Replacements in a minibinder directed at ribonuclease T1 from Helotiales

Target sequence: MQFLSFLAILAATSSCVSSAAIDNTVGLSMRDELDDIINLPTKSVRCGGSLARAEIHTTADIKKAATNTLNHLDANTVVGDQNYPKRYGYRDPAVTLSSQCSATDTLYEFPITRGTWNGVPGDTTDIPDRIIIKRTSKKGIYCGLITHTGAPASPITNNPFQSCTG

Starting binder sequence: MSYEELFDMAIVLARDDGDTEAEKEIREGAEKDPKSAMAFAIPLLKEMKKKGKLDDEFLKQFGGPTREQVEEAIAKA

All structures and all effects of sequence changes described here were computed by prediction, and none was measured.

1. Val12Ala was predicted to be strongly deleterious relative to the starting design, which served as the first reference. Val12, in binder helix 1, had packed against Ile56 in a strand of the target, whereas the variant could not be placed on the target reliably. Alanine lacks the branched methyl groups of valine and was probably too short to cover this hydrophobic side chain. The replacement was discarded.

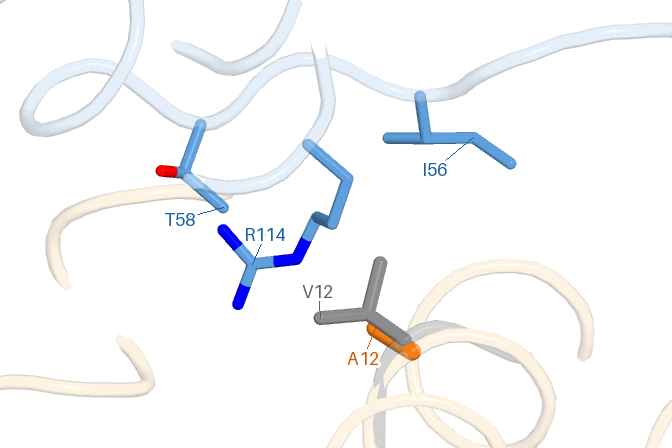
Val12Ala, with the variant laid onto the earlier pose near target Ile56, Thr58 and Arg114; in the close-ups the old side chain is gray, the new one orange and target residues blue. These views use one predicted model apiece and draw its polar contacts as dashes; only those that persist from model to model count as bonds in the text.

2. For Asp8Glu + Arg27Trp + Gln61Thr, predicted binding was much weaker. In the reference, Asp8 (helix 1) formed a salt bridge with target Arg46 and touched Ile56, Arg27 (helix 2) hydrogen-bonded to the target backbone at Leu51 and Ala54, and Gln61 (helix 4) bonded through its main chain to target Thr59. The variant had no dependable binding mode. With three separate contact sites altered at once, the loss could not be assigned to any one, and the reference was kept.

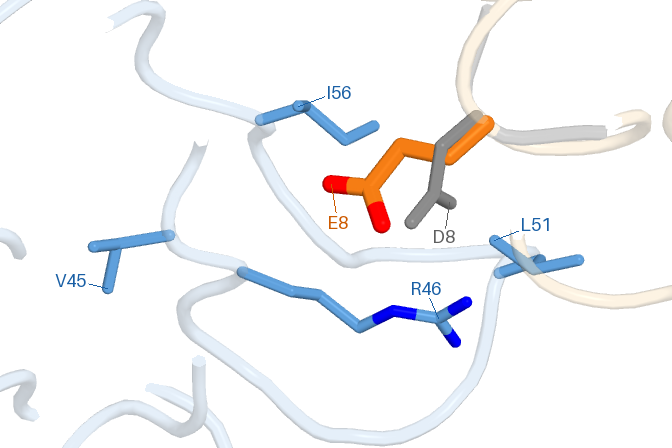
Asp8Glu, with the variant superposed on the earlier pose, beside target Val45, Arg46, Leu51 and Ile56.

3. Tyr3Ile + Glu31Asp + Gln61Asn was computed to be favorable and became the reference. Binder position 3, in helix 1, made no lasting target contact with either side chain. In helix 2, Glu31 had hydrogen-bonded to the backbone of target Leu51, while the shorter Asp31 bonded to the adjacent Ser50. Asn61 kept the contacts of Gln61 and added a main-chain hydrogen bond to target Ala60. Nearby, the backbone of binder Phe62 switched partners from target Ser44 to Thr59, and binder Gly64 gained a backbone bond to target Thr42. The shorter polar side chains may have fitted the surface more closely, although no replacement could be credited individually.

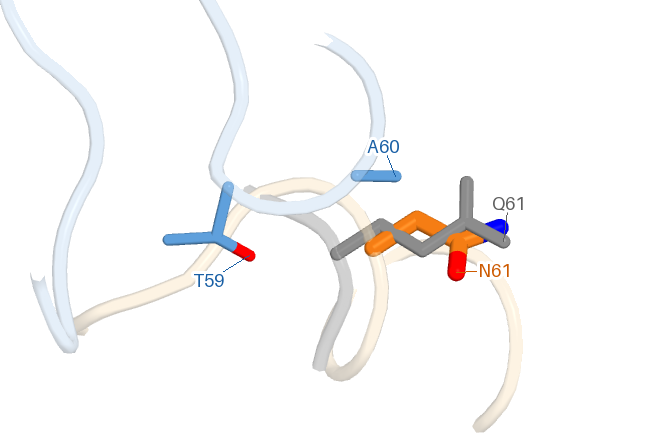
Gln61Asn with target Thr59 and Ala60.

4. Ala30Tyr was predicted to be deleterious and was not retained. Both the alanine and the tyrosine at this helix 2 position packed against Leu51, in a target loop, so the contacts alone did not explain the result. The aromatic ring gained no new partner and may have been too bulky for a site that a methyl group already served.

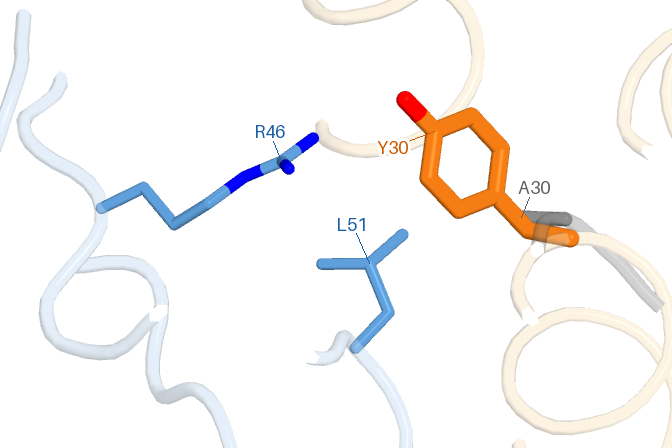
Ala30Tyr with target Arg46 and Leu51.

5. Predicted binding fell sharply with Arg15Ala, and the reference stood. From helix 1, Arg15 had formed a salt bridge with target Glu55, hydrogen-bonded to the backbone of Ile56 and lain against Arg114 despite their like charges. Ala15 merely grazed Arg114, and binder Ile11 and Arg27 also lost their hold on target Leu51. The polar bonds of the arginine apparently outweighed any repulsion and helped to seat the neighboring residues.

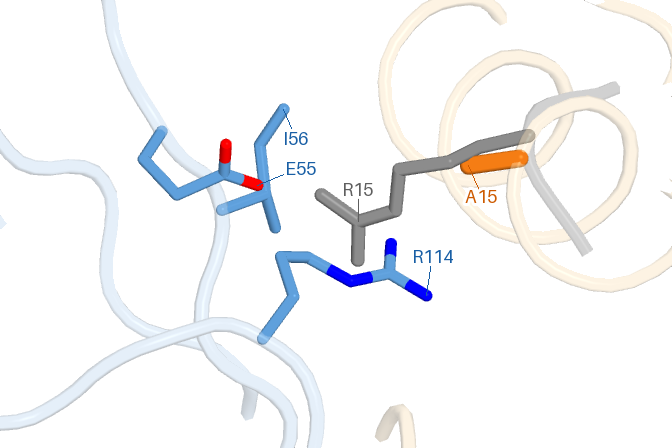
Arg15Ala with target Glu55, Ile56 and Arg114.

6. Arg27Glu + Asp31Glu + Phe62Tyr was computed to be highly unfavorable and was rejected. The binder moved to a different pose, in which neither Glu27 nor Glu31 consistently reached the target, ending the hydrogen bonds from these positions to the target loop spanning Ser50 to Ala54. Tyr62 contacted target Arg87 in place of Ser44 and Thr59, and the hydrophobic contacts of binder Ile11 and Ala30 disappeared. The new contact evidently did not compensate, but the trial did not reveal which replacement had caused the move.

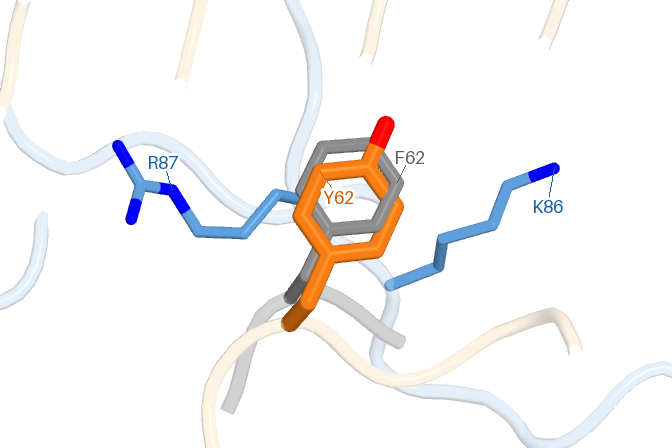
Phe62Tyr, with the old binder laid onto the new pose, near target Lys86 and Arg87.

7. Arg27Glu alone was predicted to be strongly deleterious and was also set aside. Arg27 had lain against target Leu51 while hydrogen-bonding to the backbone of Leu51 and Ala54; with glutamate, no well-defined complex emerged. A guanidinium group can donate hydrogen bonds to backbone carbonyls, whereas a carboxylate cannot and would tend to be repelled by them. This replacement could therefore have been sufficient for the loss in trial 6.

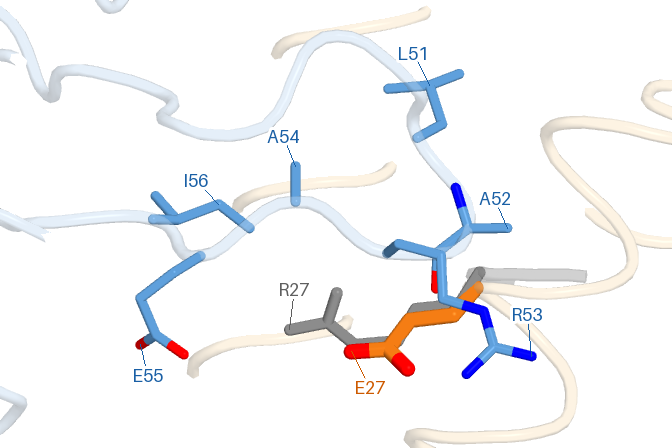
Arg27Glu with the target segment from Leu51 to Ile56.

8. With Arg27Trp, predicted binding was far weaker than for the reference, which was retained. The indole packed against target Ala54 and Ile56 but reproduced none of the arginine's backbone hydrogen bonds. Binder Ile11 and Ala30 lost contact with target Leu51, and the bond between binder Phe62 and target Thr59 was broken. Together with trial 7, this suggested that the loop called for a long, flexible hydrogen-bond donor, for which neither an acid nor aromatic bulk could substitute.

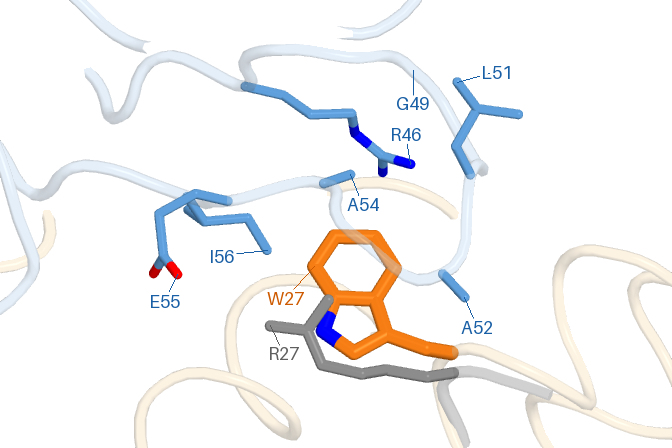
Arg27Trp with target Arg46, Leu51, Ala52, Ala54 and Ile56 among the residues drawn.

9. Ile11Gly was computed to be very unfavorable and was not carried forward. Ile11, in helix 1, had spanned target Leu51 and Ile56, and glycine made no persistent contact. Binder Arg27 also came away from Leu51. Binder Glu4 gained packing against target Arg46, and binder Glu23 a salt bridge with target Arg114, but these did not offset the loss. Removing the side chain probably left a gap at the hydrophobic center of the interface, and glycine may also have destabilized the helix.

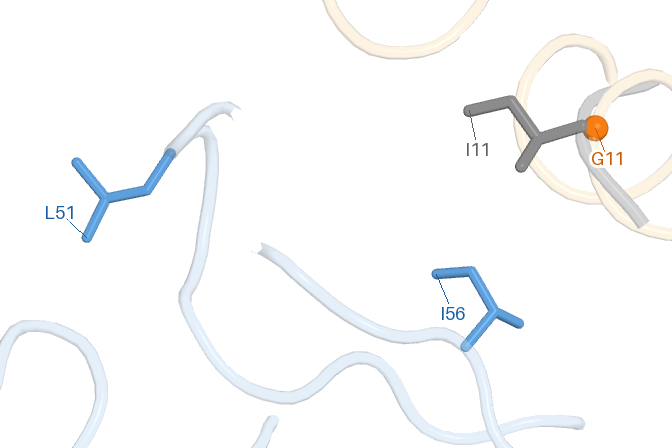
Ile11Gly with target Leu51 and Ile56.

10. Phe7Tyr + Asp8Tyr + Phe62Lys was predicted to be severely deleterious, leaving the reference unchanged. Binder Phe7 (helix 1) had rested on target Leu51, Asp8 had paired with target Arg46, and Phe62 (helix 4) had rested on target Ser44. The position of the variant on the target was uncertain. Loss of the negative charge facing Arg46 was one plausible cause, but it could not be separated from the increased polarity at positions 7 and 62.

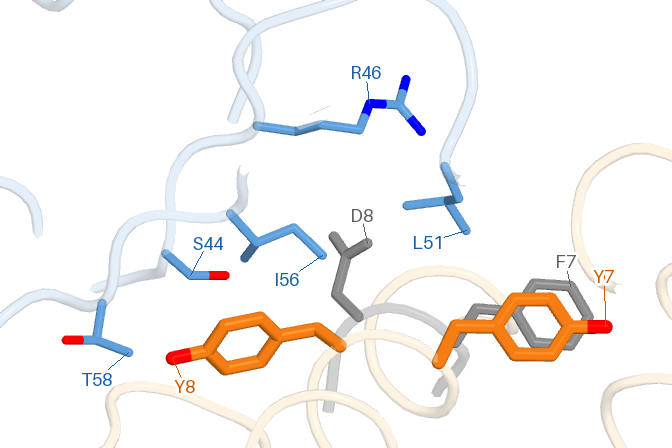
Asp8Tyr and Phe7Tyr with target Ser44, Arg46, Leu51, Ile56 and Thr58.

11. Asn61Ile weakened predicted binding and was not adopted. Ile61 kept the main-chain bonds to target Thr59 and packed against Thr58 and Ala60, but the hydrogen bond to Ala60 was lost. The backbone of binder Phe62 returned from target Thr59 to Ser44. Because the hydrogen bonds here ran through the binder's main chain, the β-branched side chain may have acted by altering the local backbone geometry. Extra hydrophobic contact brought no net benefit.

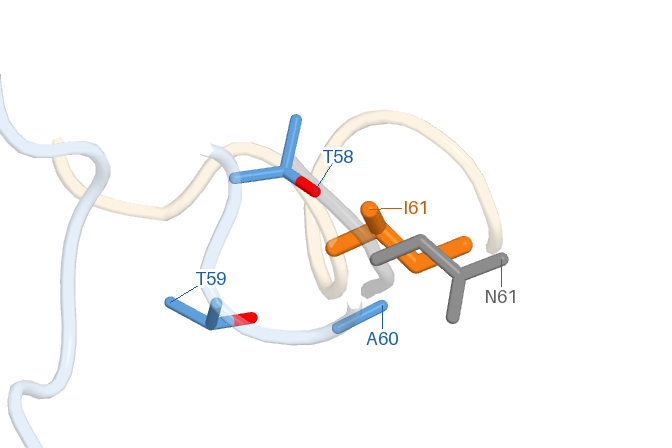
Asn61Ile with target Thr58, Thr59 and Ala60.

12. Phe7Leu + Asp8Asn + Gly64Leu was computed to be strongly unfavorable and was discarded. No trustworthy arrangement of the two chains was obtained. The replacements removed the aromatic ring that had touched target Leu51, neutralized the salt-bridge partner of target Arg46, and added bulk at a binder loop glycine whose backbone had bonded to target Thr42. As in trial 10, the charge at position 8 was lost, but its contribution was again not isolated.

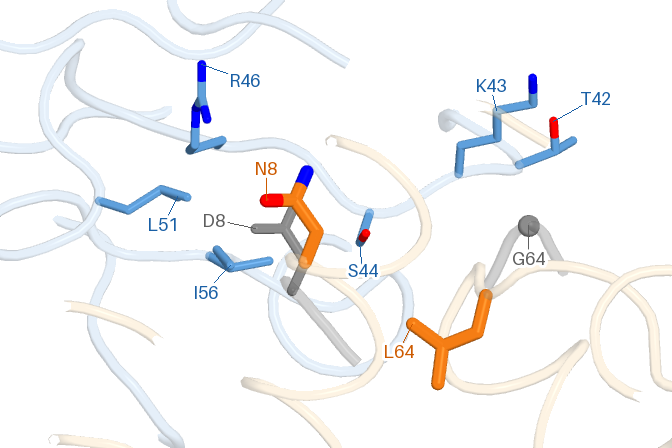
Asp8Asn and Gly64Leu with target Thr42, Lys43, Ser44, Arg46, Leu51 and Ile56.

13. For Glu4Tyr + Val12Ile + Arg15Ile, all in helix 1, predicted binding was much weaker, and the reference was kept. Tyr4, like Glu4, made only marginal contact with the target. Ile12 preserved the packing on target Ile56 and extended it to Thr58. Ile15 still lay against target Arg114 but could form neither the salt bridge with Glu55 nor the hydrogen bond to the Ile56 backbone. In view of trial 5, loss of the arginine was the likeliest cause, and the effect of Ile12 remained unresolved.

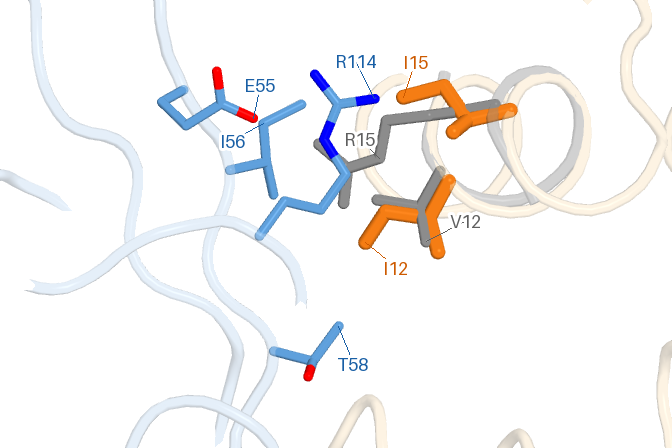
Arg15Ile and Val12Ile with target Glu55, Ile56, Thr58 and Arg114.

14. Ile11Trp was predicted to be markedly deleterious and was rejected. The tryptophan reached target Arg46, Ala54, Glu55 and Ile56 but gave up Leu51. Binder Arg27 and Ala30 also stopped packing on Leu51, and Arg27 lost its hydrogen bond to target Ala54. The large ring seemed to wedge helix 2 away from the target loop. Since glycine had also fared poorly, position 11 appeared to need a hydrophobic side chain of intermediate size.

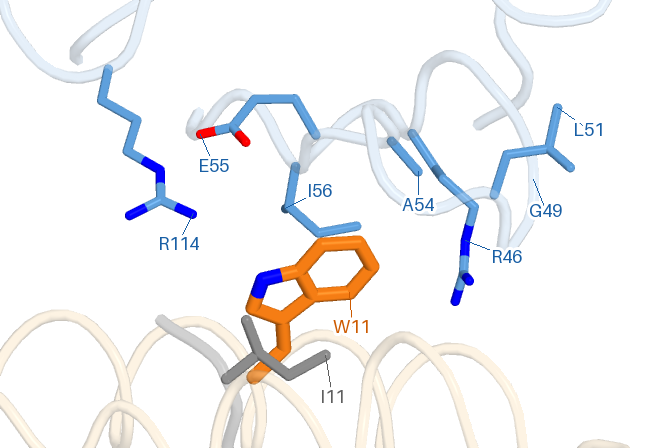
Ile11Trp with target Arg46, Leu51, Ala54, Glu55 and Ile56 among the residues drawn.

15. Phe7Ile + Asp8Glu + Arg27Glu greatly reduced predicted binding, and the reference remained in place. The variant could not be docked with any certainty, so it was unclear whether Ile7 could pack on target Leu51 or Glu8 pair with target Arg46. Arg27Glu had produced the same result by itself in trial 7, so little could be learned about the two accompanying replacements.

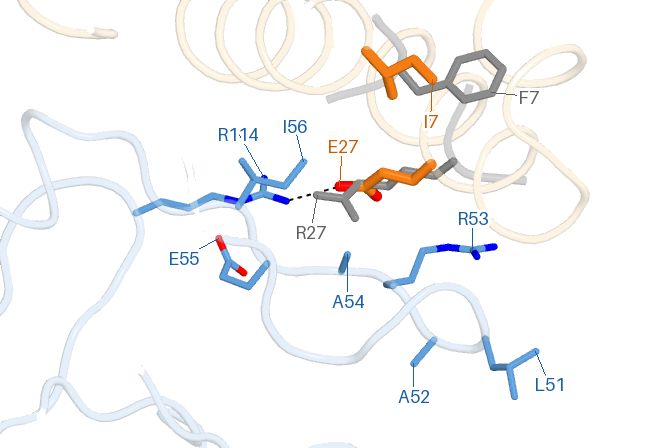
Arg27Glu and Phe7Ile with target residues Leu51 to Ile56 and Arg114.

16. Asp8Glu + Ala37Phe + Gln69Glu was computed to be highly unfavorable and was not retained. Glu8 preserved the salt bridge with target Arg46 and the packing on Ile56, and binder Glu4 gained a salt bridge with Arg46 as well. Binder positions 37 (helix 3) and 69 (helix 5) had no regular target contact before or after. The contacts thus did not account for the loss; an effect on the binder's own fold was possible.

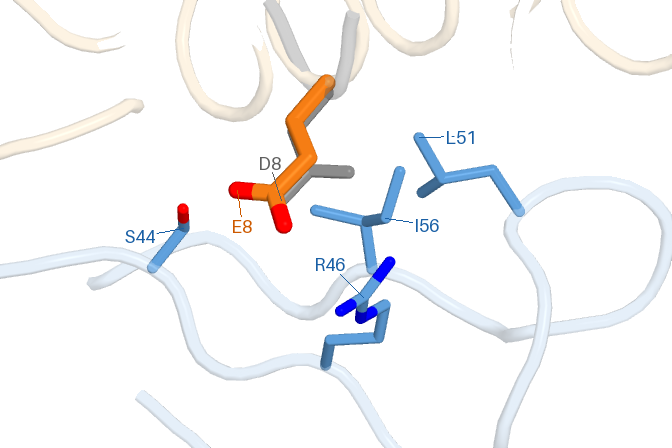
Asp8Glu with target Ser44, Arg46, Leu51 and Ile56.

17. Asp8Glu alone was predicted to be beneficial and became the reference. Glu8 kept the salt bridge with target Arg46 and the contact with Ile56, and it now also packed against Leu51. The extra methylene probably let it cover more of the hydrophobic patch while still presenting a carboxylate. Binder Phe62 bonded to target Ser44 in place of Thr59, and the backbone bonds from binder Asn61 to target Ala60 and from binder Gly64 to target Thr42 lapsed, suggesting that these were dispensable. The losses in trials 2, 15 and 16 thus probably arose from the accompanying replacements or their combination with Glu8.

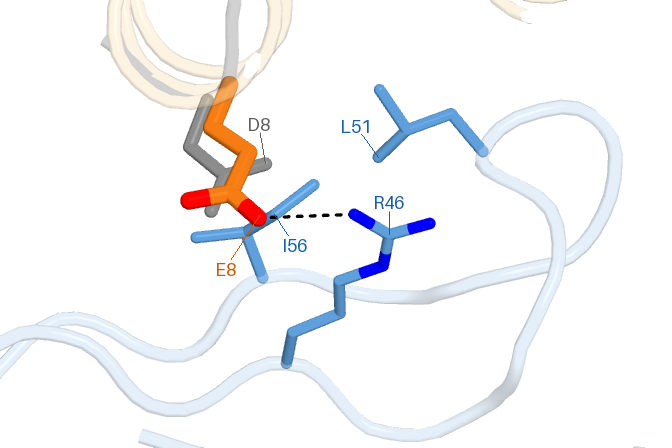
Asp8Glu with target Arg46, Leu51 and Ile56.

The best design overall was that of trial 17, which carried Tyr3Ile + Asp8Glu + Glu31Asp + Gln61Asn. Its interface was modelled with confidence, and its predicted binding was much stronger than that of the starting design.

Final binder sequence: MSIEELFEMAIVLARDDGDTEAEKEIREGADKDPKSAMAFAIPLLKEMKKKGKLDDEFLKNFGGPTREQVEEAIAKA

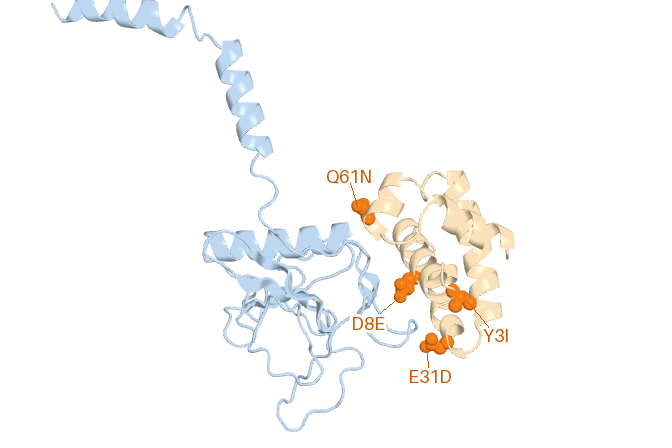
The whole final complex, with the target in pale blue, the binder in pale orange and the side chains that differ from the start as orange spheres.

The predictions favored a binder that covered target Leu51 and Ile56 with closely fitted aliphatic side chains: isoleucine at position 11, valine at 12 and alanine at 30. Around this patch they favored arginine at 27 to bond to the backbone of the target loop, arginine at 15 to pair with target Glu55, and an acid at 8, preferably glutamate, to pair with target Arg46. Binder Asp16 paired with target Arg114 and Asp31 bonded to target Ser50, although neither was tested alone. At the other contact site, binder positions 61 and 62 bonded through their backbone to target Thr59 and Ser44, and asparagine was preferred to isoleucine at 61. The predictions disfavored truncation at 11 or 12, large aromatics at 11, 27 or 30, and loss of either arginine. Every variant without an acid at 8 also fared poorly, though always alongside other replacements.